# Designing a minibinder for a DUF2769 protein

The target is a DUF2769 domain-containing protein from Methanomicrobiales. Its binding site spans helices and loops, mixing aromatic and small nonpolar side chains with charged ones.

Target sequence: MDRFETFMTGFRSLGHGARAESLADLEPECCCPECPTYNDCTEGAGERLYCLVGRSFGCVTEDLGCVCPGCAVHRELDLQYRDYCLKGPEAARRYERSLP

Starting binder, 67 residues: FDIERFLDYFSDKYYYYLYKYYLNRLAFEDKSLLRRLVKAIKDKAEEEGDEEMYELAKFFEDKYLNQ

Predicted structure:
């Protein structure tokens, strides 16, 4: 079980407020606001941590570059992918990889 | 999209944000499948006594399907 799986298993045991606090602790480390793909729409909506909470459904339409491999959250949680804002969260990417 | 396989794979690991992600995706892509996923999540939530999971599915039902 890697650090991502350990972190997400912990989320199952948390209530909504504690889950939001856990994400808030990671927000200062999230590089999404500094990414070339991040835009005025995503900033106004406060979108970040796409790797955990899922892709942008309303704001991101183009890949203008990706900084996820250099992100502290990506390193700390053993994340395996990139472009989460367009392609979905780590958990979905891992599920889809496991399909026959 | 295989709903039973999905629910079995993720029932105890990543369910909240993963369920929310696929609920959102189907709301944009296929409301017939969204309706089926919502029902499956509600049924599973009732079996497990998971009020948060039920309320998540109910939210998407009310927003996208009961209009």
């Amino acid at each position: 079980m890697d650090r991502f799986e350990t972190f997400m298993t912990g989320f199952r045991s948390l209530g909504h407020g504690a889950r939001a606090e856990s994400l808030a602790d990671l927000e200062p480390e999230c590089c999404c606001p500094e990414c070339p793909t991040y835009n005025d729409c995503t900033e106004g909506a406060g979108e970040r941590l796409y790797c955990l909470v899922g892709r942008s459904f309303g704001c991101v339409t183009e890949d203008l570059g990706c900084v996820c491999p250099g992100c502290a959250v990506h390193r700390e949680l053993d994340l395996q992918y990139r472009d989460y804002c367009l392609k979905g969260p780590e958990a979905a990417r891992r599920y889809e990889r496991s399909l026959p | 999209f295989d709903i039973e396989r999905f629910l079995d794979y993720f029932s105890d690991k990543y369910y909240y944000y993963l369920y929310k992600y696929y609920l959102n995706r189907l709301a944009f892509e296929d409301k017939s499948l969204l309706r089926r996923l919502v029902k499956a999540i509600k049924d599973k939530a009732e079996e497990e006594g998971d009020e948060e999971m039920y309320e998540l599915a109910k939210f998407f039902e009310d927003k996208y399907l009961n209009q």

All structures and outcomes here are computational predictions, and none has been tested experimentally.

At the start, the binder's first helix lies against target Y95 and the C-terminal tail. Its second helix runs from target R19 and F11 across to F57 and E96, while its fourth also reaches R19. Each design is compared with the parent sequence, the best so far.

## 1. Positions 5, 11 and 24

The binder mutations R to M at position 5, S to L at 11 and N to Q at 24 are expected to hurt greatly. In the parent, R5 rests on target L99 and P100, the S11 backbone hydrogen-bonds to target R12, and N24 meets target F57. The variant has no reliable placement, so its contacts cannot reveal the cause.

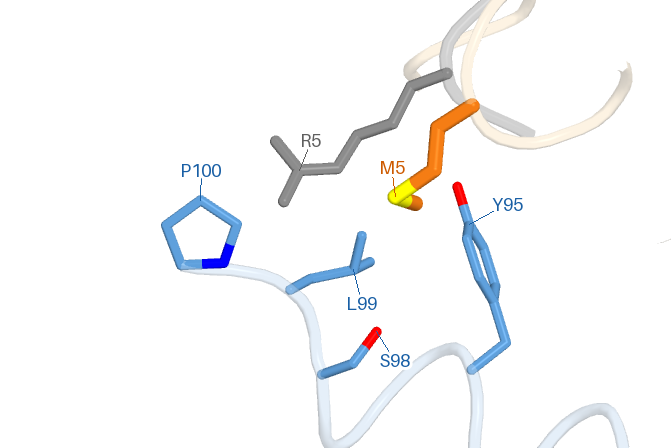
R to M at 5, overlaid on the parent pose, with the old side chain gray, the new orange, and target residues including L99 and P100 blue. These views use one predicted model apiece and draw its polar contacts as dashes; a bond that most other predictions lack is treated as absent in the text.

## 2. Positions 17, 25 and 48

Changing Y to V at position 17, R to L at 25 and E to Q at 48 is expected to hurt severely. No dependable pose emerges. Valine may be too short to replace Y17 against target F11, L23 and V53, and leucine cannot keep R25's salt bridge to target E96. Binder E48 has no stable contact to lose.

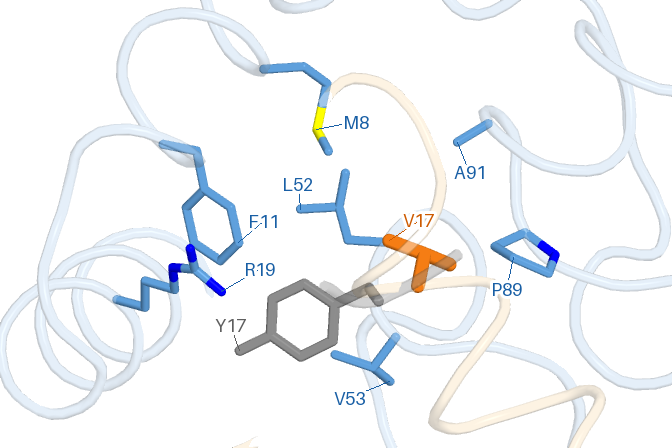
Y to V at 17, with target F11 and V53.

## 3. Positions 9, 48 and 52

This design combines Y to I at position 9, E to D at 48 and E to I at 52, and is expected to hurt badly. It removes the ring lying against target Y95 and S98 and the charge at 52 that pairs with target R19. Either loss could explain its uncertain placement.

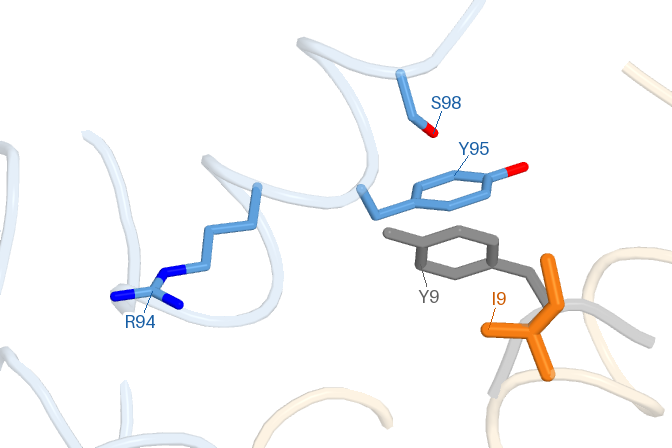
Y to I at 9, overlaid on the parent pose near target Y95 and S98.

## 4. Positions 16, 21 and 52

Together, Y to D at position 16, Y to G at 21 and E to D at 52 are expected to hurt greatly. The parent's Y21 nestles among target R55, F57, G88, P89 and A92, a space glycine cannot fill. The other mutations both alter partners of target R19, and the pose becomes unresolved.

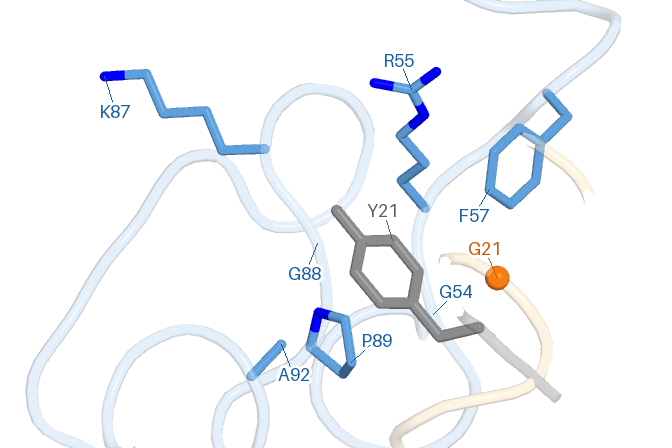
Y to G at 21, superimposed on the parent pose near target F57 and P89.

## 5. Positions 17, 22 and 52

Next come Y to F at position 17, Y to R at 22 and E to A at 52, which are expected to hurt severely. Binder Y22 normally covers target A92 and hydrogen-bonds to E96. Losing that ring, the Y17 hydroxyl or the E52 salt bridge might account for the unsettled docking.

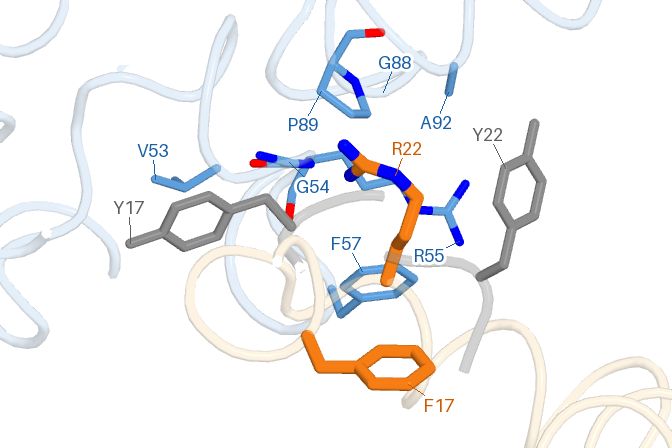
Y to R at 22 and Y to F at 17, overlaid on the parent pose near target V53 and A92.

## 6. Positions 5, 24 and 25

Mutating R to L at position 5, N to H at 24 and R to M at 25 is expected to hurt badly. Leucine and methionine offer nonpolar bulk without arginine's charge, and position 25 can no longer pair with target E96. Without a trustworthy pose, the cause stays open.

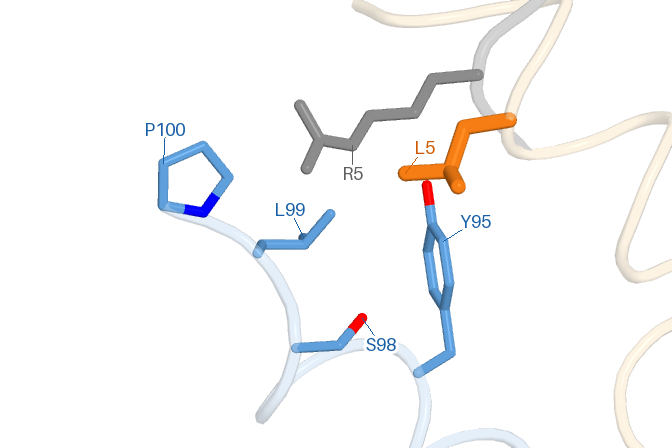
R to L at 5, laid onto the parent pose beside target L99 and P100.

## 7. Positions 6 and 15

The pair F to K at position 6 and Y to W at 15 is expected to hurt greatly. Lysine puts a charge where the parent has a ring against target Y95, while tryptophan enlarges a loop residue that only grazes target R12. The binder finds no clear seat.

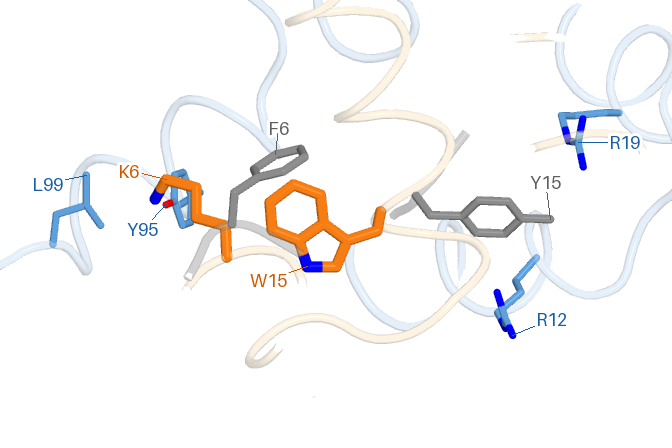
Y to W at 15 and F to K at 6, overlaid on the parent pose near target R12 and Y95.

## 8. Positions 21 and 29

Here Y to W at position 21 accompanies E to T at 29, a combination expected to hurt severely. Its pose is uncertain. Binder E29 makes no lasting target contact, so the likelier explanation is that tryptophan fits poorly beside target G88 and P89.

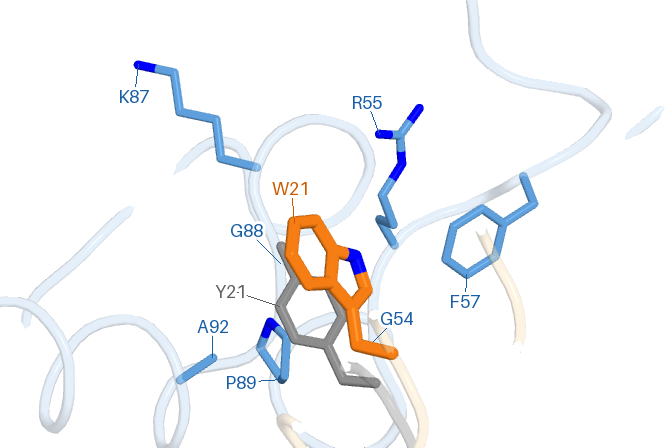
Y to W at 21, with target F57, G88 and P89.

## 9. Positions 6, 9 and 12

Introducing F to L at position 6, Y to V at 9 and D to Y at 12 is expected to hurt badly. The first helix gives up rings that touch target Y95 and gains bulk near target R12. Either change might underlie the loss of a defined pose.

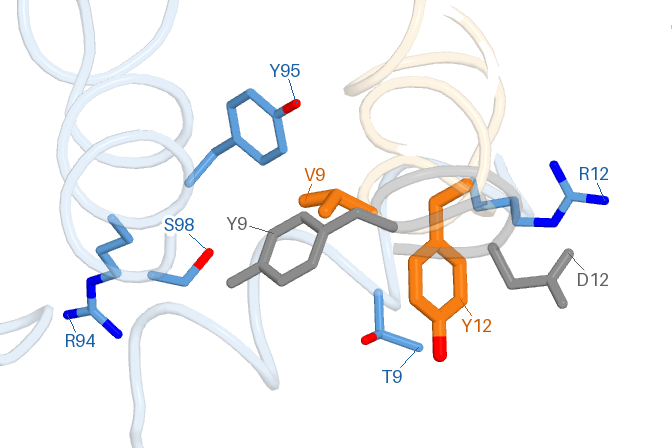
Y to V at 9 and D to Y at 12, superimposed on the parent pose near target Y95 and R12.

## 10. Positions 15 and 24

The mutations Y to W at position 15 and N to W at 24 are expected to make little difference. W15 reaches target F7, M8, F11 and L52 and hydrogen-bonds to the L52 backbone. W24 stays against target F57, and binder E52 gains a hydrogen bond to target H16.

The contacts do not explain why these gains bring no benefit, and the parent sequence stays. Tolerance of W15 here does cast suspicion on the lysine in design 7.

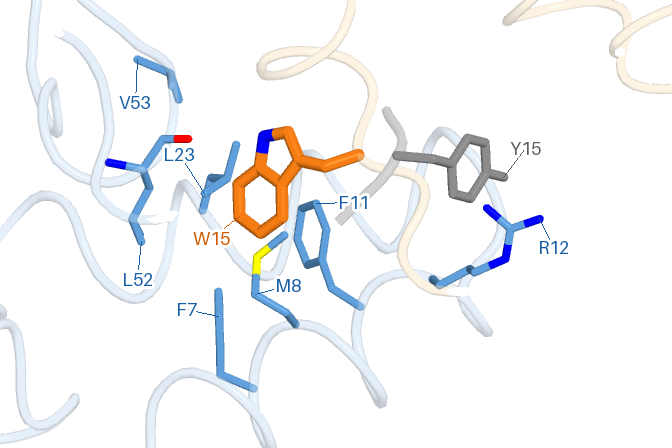
Y to W at 15, with target F7, M8, F11 and L52.

## 11. Positions 22, 28 and 52

Combining Y to L at position 22, F to Q at 28 and E to Q at 52 is expected to hurt greatly. The new contacts are uncertain, but leucine lacks the hydroxyl that bonds to target E96, Q28 offers no ring to target F57, and Q52 has no charge for target R19.

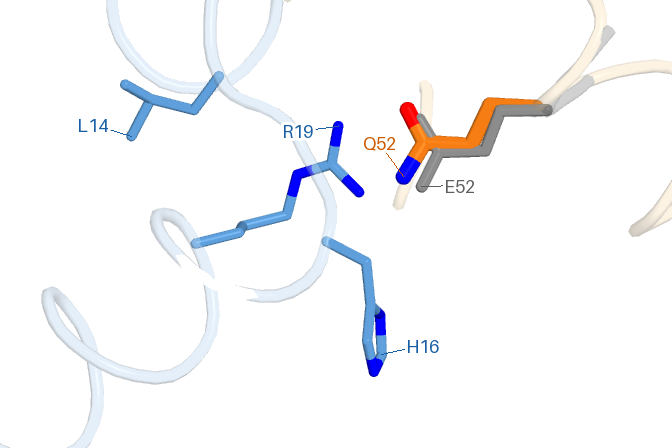
E to Q at 52, overlaid on the parent pose near target H16 and R19.

## 12. Positions 16, 25 and 28

With Y to D at position 16, R to I at 25 and F to R at 28, the expected effect is roughly neutral. D16 exchanges packing for a salt bridge with target R19, and binder Y15 gains contact with target F11. I25 and R28 both keep touching target F57, but the bridge to E96 disappears. Gains and losses may cancel, and the parent sequence is retained.

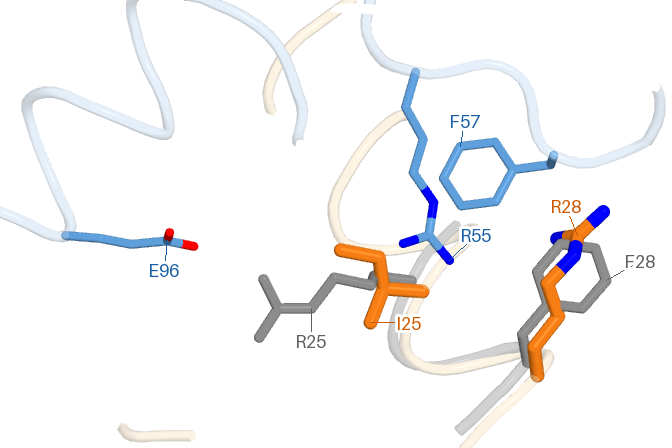
R to I at 25 and F to R at 28, with target F57 and E96.

## 13. Positions 14, 22 and 52

Changing Y to L at position 14, Y to F at 22 and E to K at 52 is expected to hurt severely. Binder Y14 only brushes target M8. More plausible reasons for the unreliable pose are that F22 cannot hydrogen-bond to target E96 and that K52 could repel target R19.

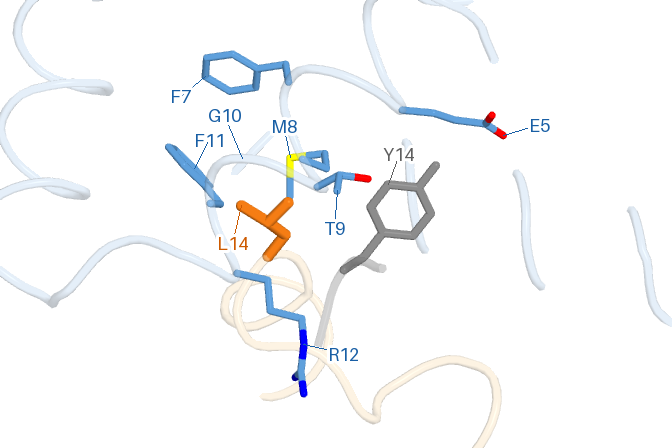
Y to L at 14, laid onto the parent pose near target M8 and R12.

## 14. Positions 17, 18 and 21

Taken together, Y to W at position 17, L to M at 18 and Y to R at 21 are expected to hurt badly. All reshape the second helix's packing face, where L18 sits over target A91 and A92. Such a close fit may tolerate little change, and no convincing placement remains.

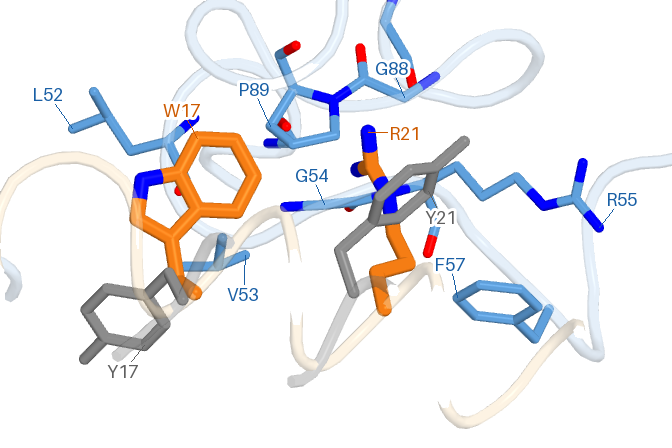
Y to R at 21 and Y to W at 17, overlaid on the parent pose near target V53, F57 and P89.

## 15. Positions 9, 15 and 24

The mutations Y to G at position 9, Y to D at 15 and N to Q at 24 are expected to help. D15 settles against target M8 and R12, where its negative charge may suit the arginine, and Q24 maintains contact with target F57. Binder G9 and F10 no longer hold target Y95, but Y14 now meets it.

No single mutation can be credited. All three pass into the new parent sequence.

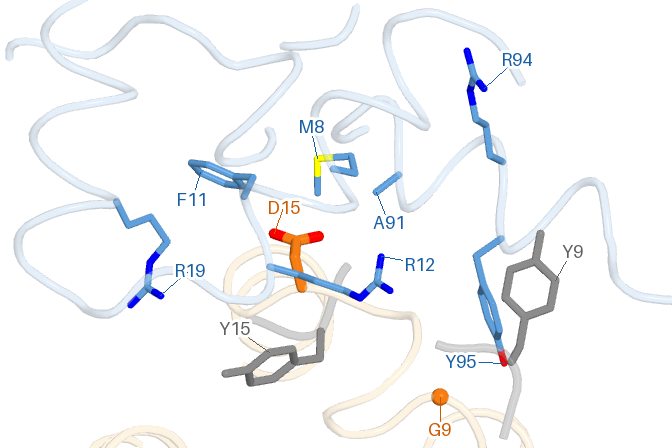
Y to D at 15 and Y to G at 9, with target M8, R12 and Y95.

## 16. Positions 10, 13 and 16

In this parent, F to L at position 10, K to I at 13 and Y to F at 16 are expected to hurt greatly. Beforehand, F10 has no persistent partner, K13 skims target R12, and Y16 lies against target R19. The variant cannot be placed reliably, so its contacts offer no explanation.

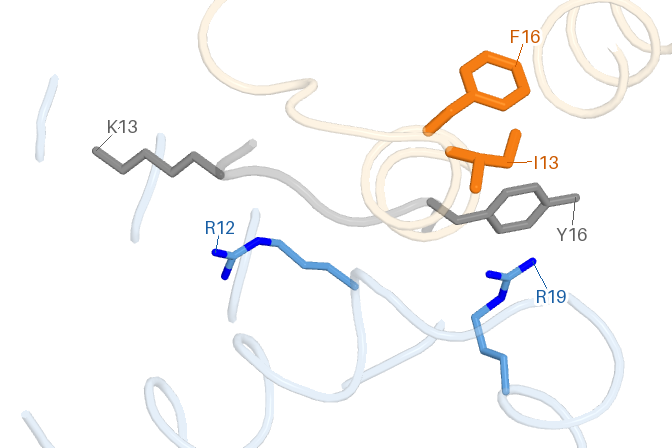
K to I at 13 and Y to F at 16, superimposed on the parent pose near target R12 and R19.

## 17. Positions 2, 21 and 22

Mutating D to I at position 2, Y to N at 21 and Y to R at 22 is expected to hurt severely. Binder D2 is peripheral, but in this parent Y21 also hydrogen-bonds to the target's K87 backbone, and Y22 touches target A92, Y95 and E96. Removing both rings probably explains the ill-defined pose.

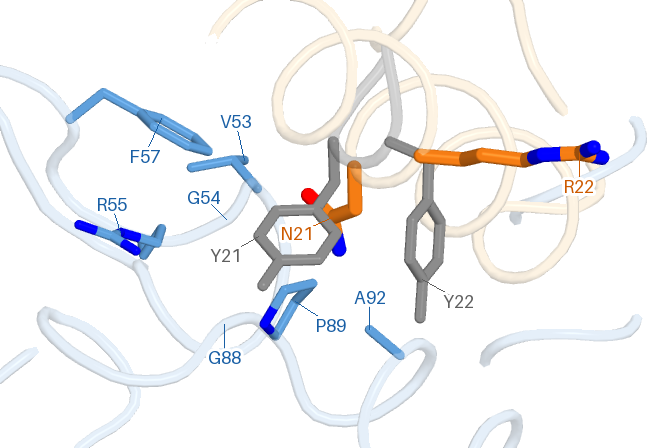
Y to N at 21 and Y to R at 22, overlaid on the parent pose near target F57, P89 and A92.

## 18. Positions 10 and 13

The pair F to L at position 10 and K to I at 13 is expected to help greatly, and both enter the parent sequence. L10 and I13 lie against target Y95, with I13 also meeting R12. Their branched, nonpolar side chains may seat the Y95 ring so that it can hydrogen-bond to the binder backbone, as it now does at positions 6 and 10.

Binder D15 gains a salt bridge to target R12, and E52 a hydrogen bond to target H16. In exchange, binder D12 loses its backbone bond to R12, Y14 leaves Y95, and D15 leaves target M8.

Design 16 differs only by Y to F at 16, so removing that hydroxyl is expected to hurt greatly in this background.

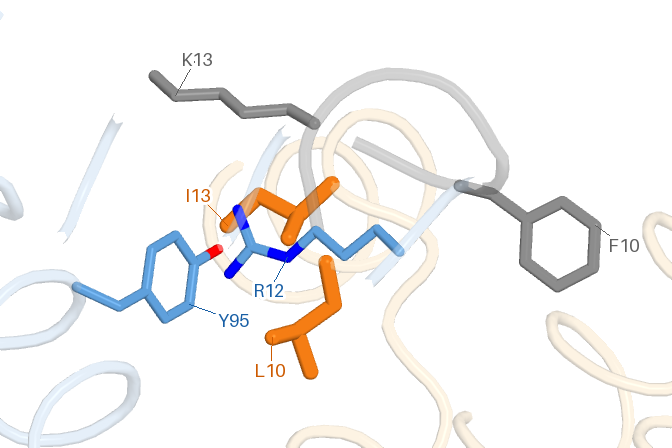
K to I at 13 and F to L at 10, with target R12 and Y95.

## 19. Positions 6 and 18

Changing F to M at position 6 and L to M at 18 is expected to hurt. Both methionines keep the old contacts, with M6 adding target L99 and M18 adding Y95. Binder F28 regains target F57, but I13 loses target R12. That loss, or the cost of ordering flexible methionines, may outweigh the extra packing.

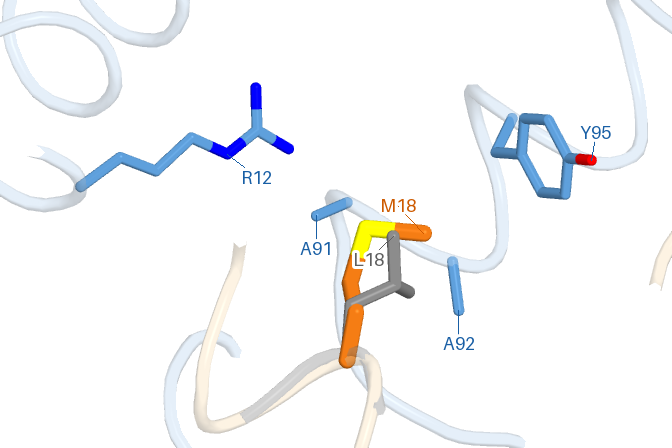
L to M at 18, with target A91, A92 and Y95.

## What the target wants from a binder

Design 18 is the best overall, with predicted binding far better than at the start. It carries G9, L10, I13, D15 and Q24.

Final sequence: FDIERFLDGLSDIYDYYLYKYYLQRLAFEDKSLLRRLVKAIKDKAEEEGDEEMYELAKFFEDKYLNQ

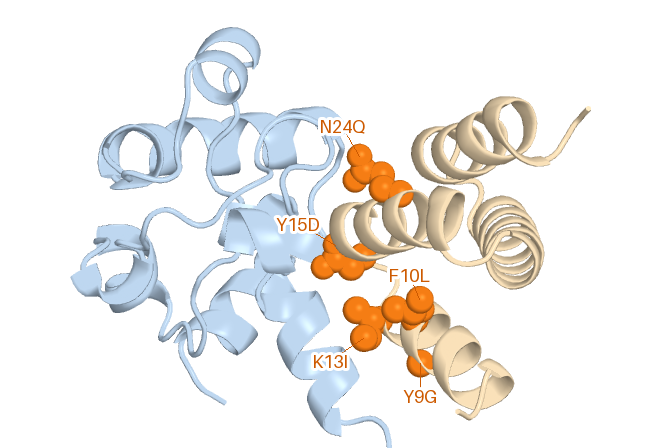
The final complex, with the target pale blue, the binder pale orange, and side chains that differ from the start as orange spheres.

The predictions favor a tyrosine-rich second helix: Y17 on target F11, L23 and V53, Y21 against the loops bearing F57 and P89, and Y22 bonded to E96, with L18 covering A91 and A92. Every design altering these binder positions fares worse, although always with other mutations present. Binder positions 24, 25 and 28, around target F57, accept some variety.

Around target Y95, the favored binder combines aliphatic L10 and I13 with G9 and the original R5 and F6. The target's arginines appear to prefer acidic or polar partners: D15 for R12, and Y16 and E52 for R19.

The predictions argue against phenylalanine at 16 and, less directly, against replacing E52 or the tyrosines at 17, 21 and 22. Extra contacts alone, as from the tryptophans in design 10 or the methionines in design 19, do not ensure better predicted binding.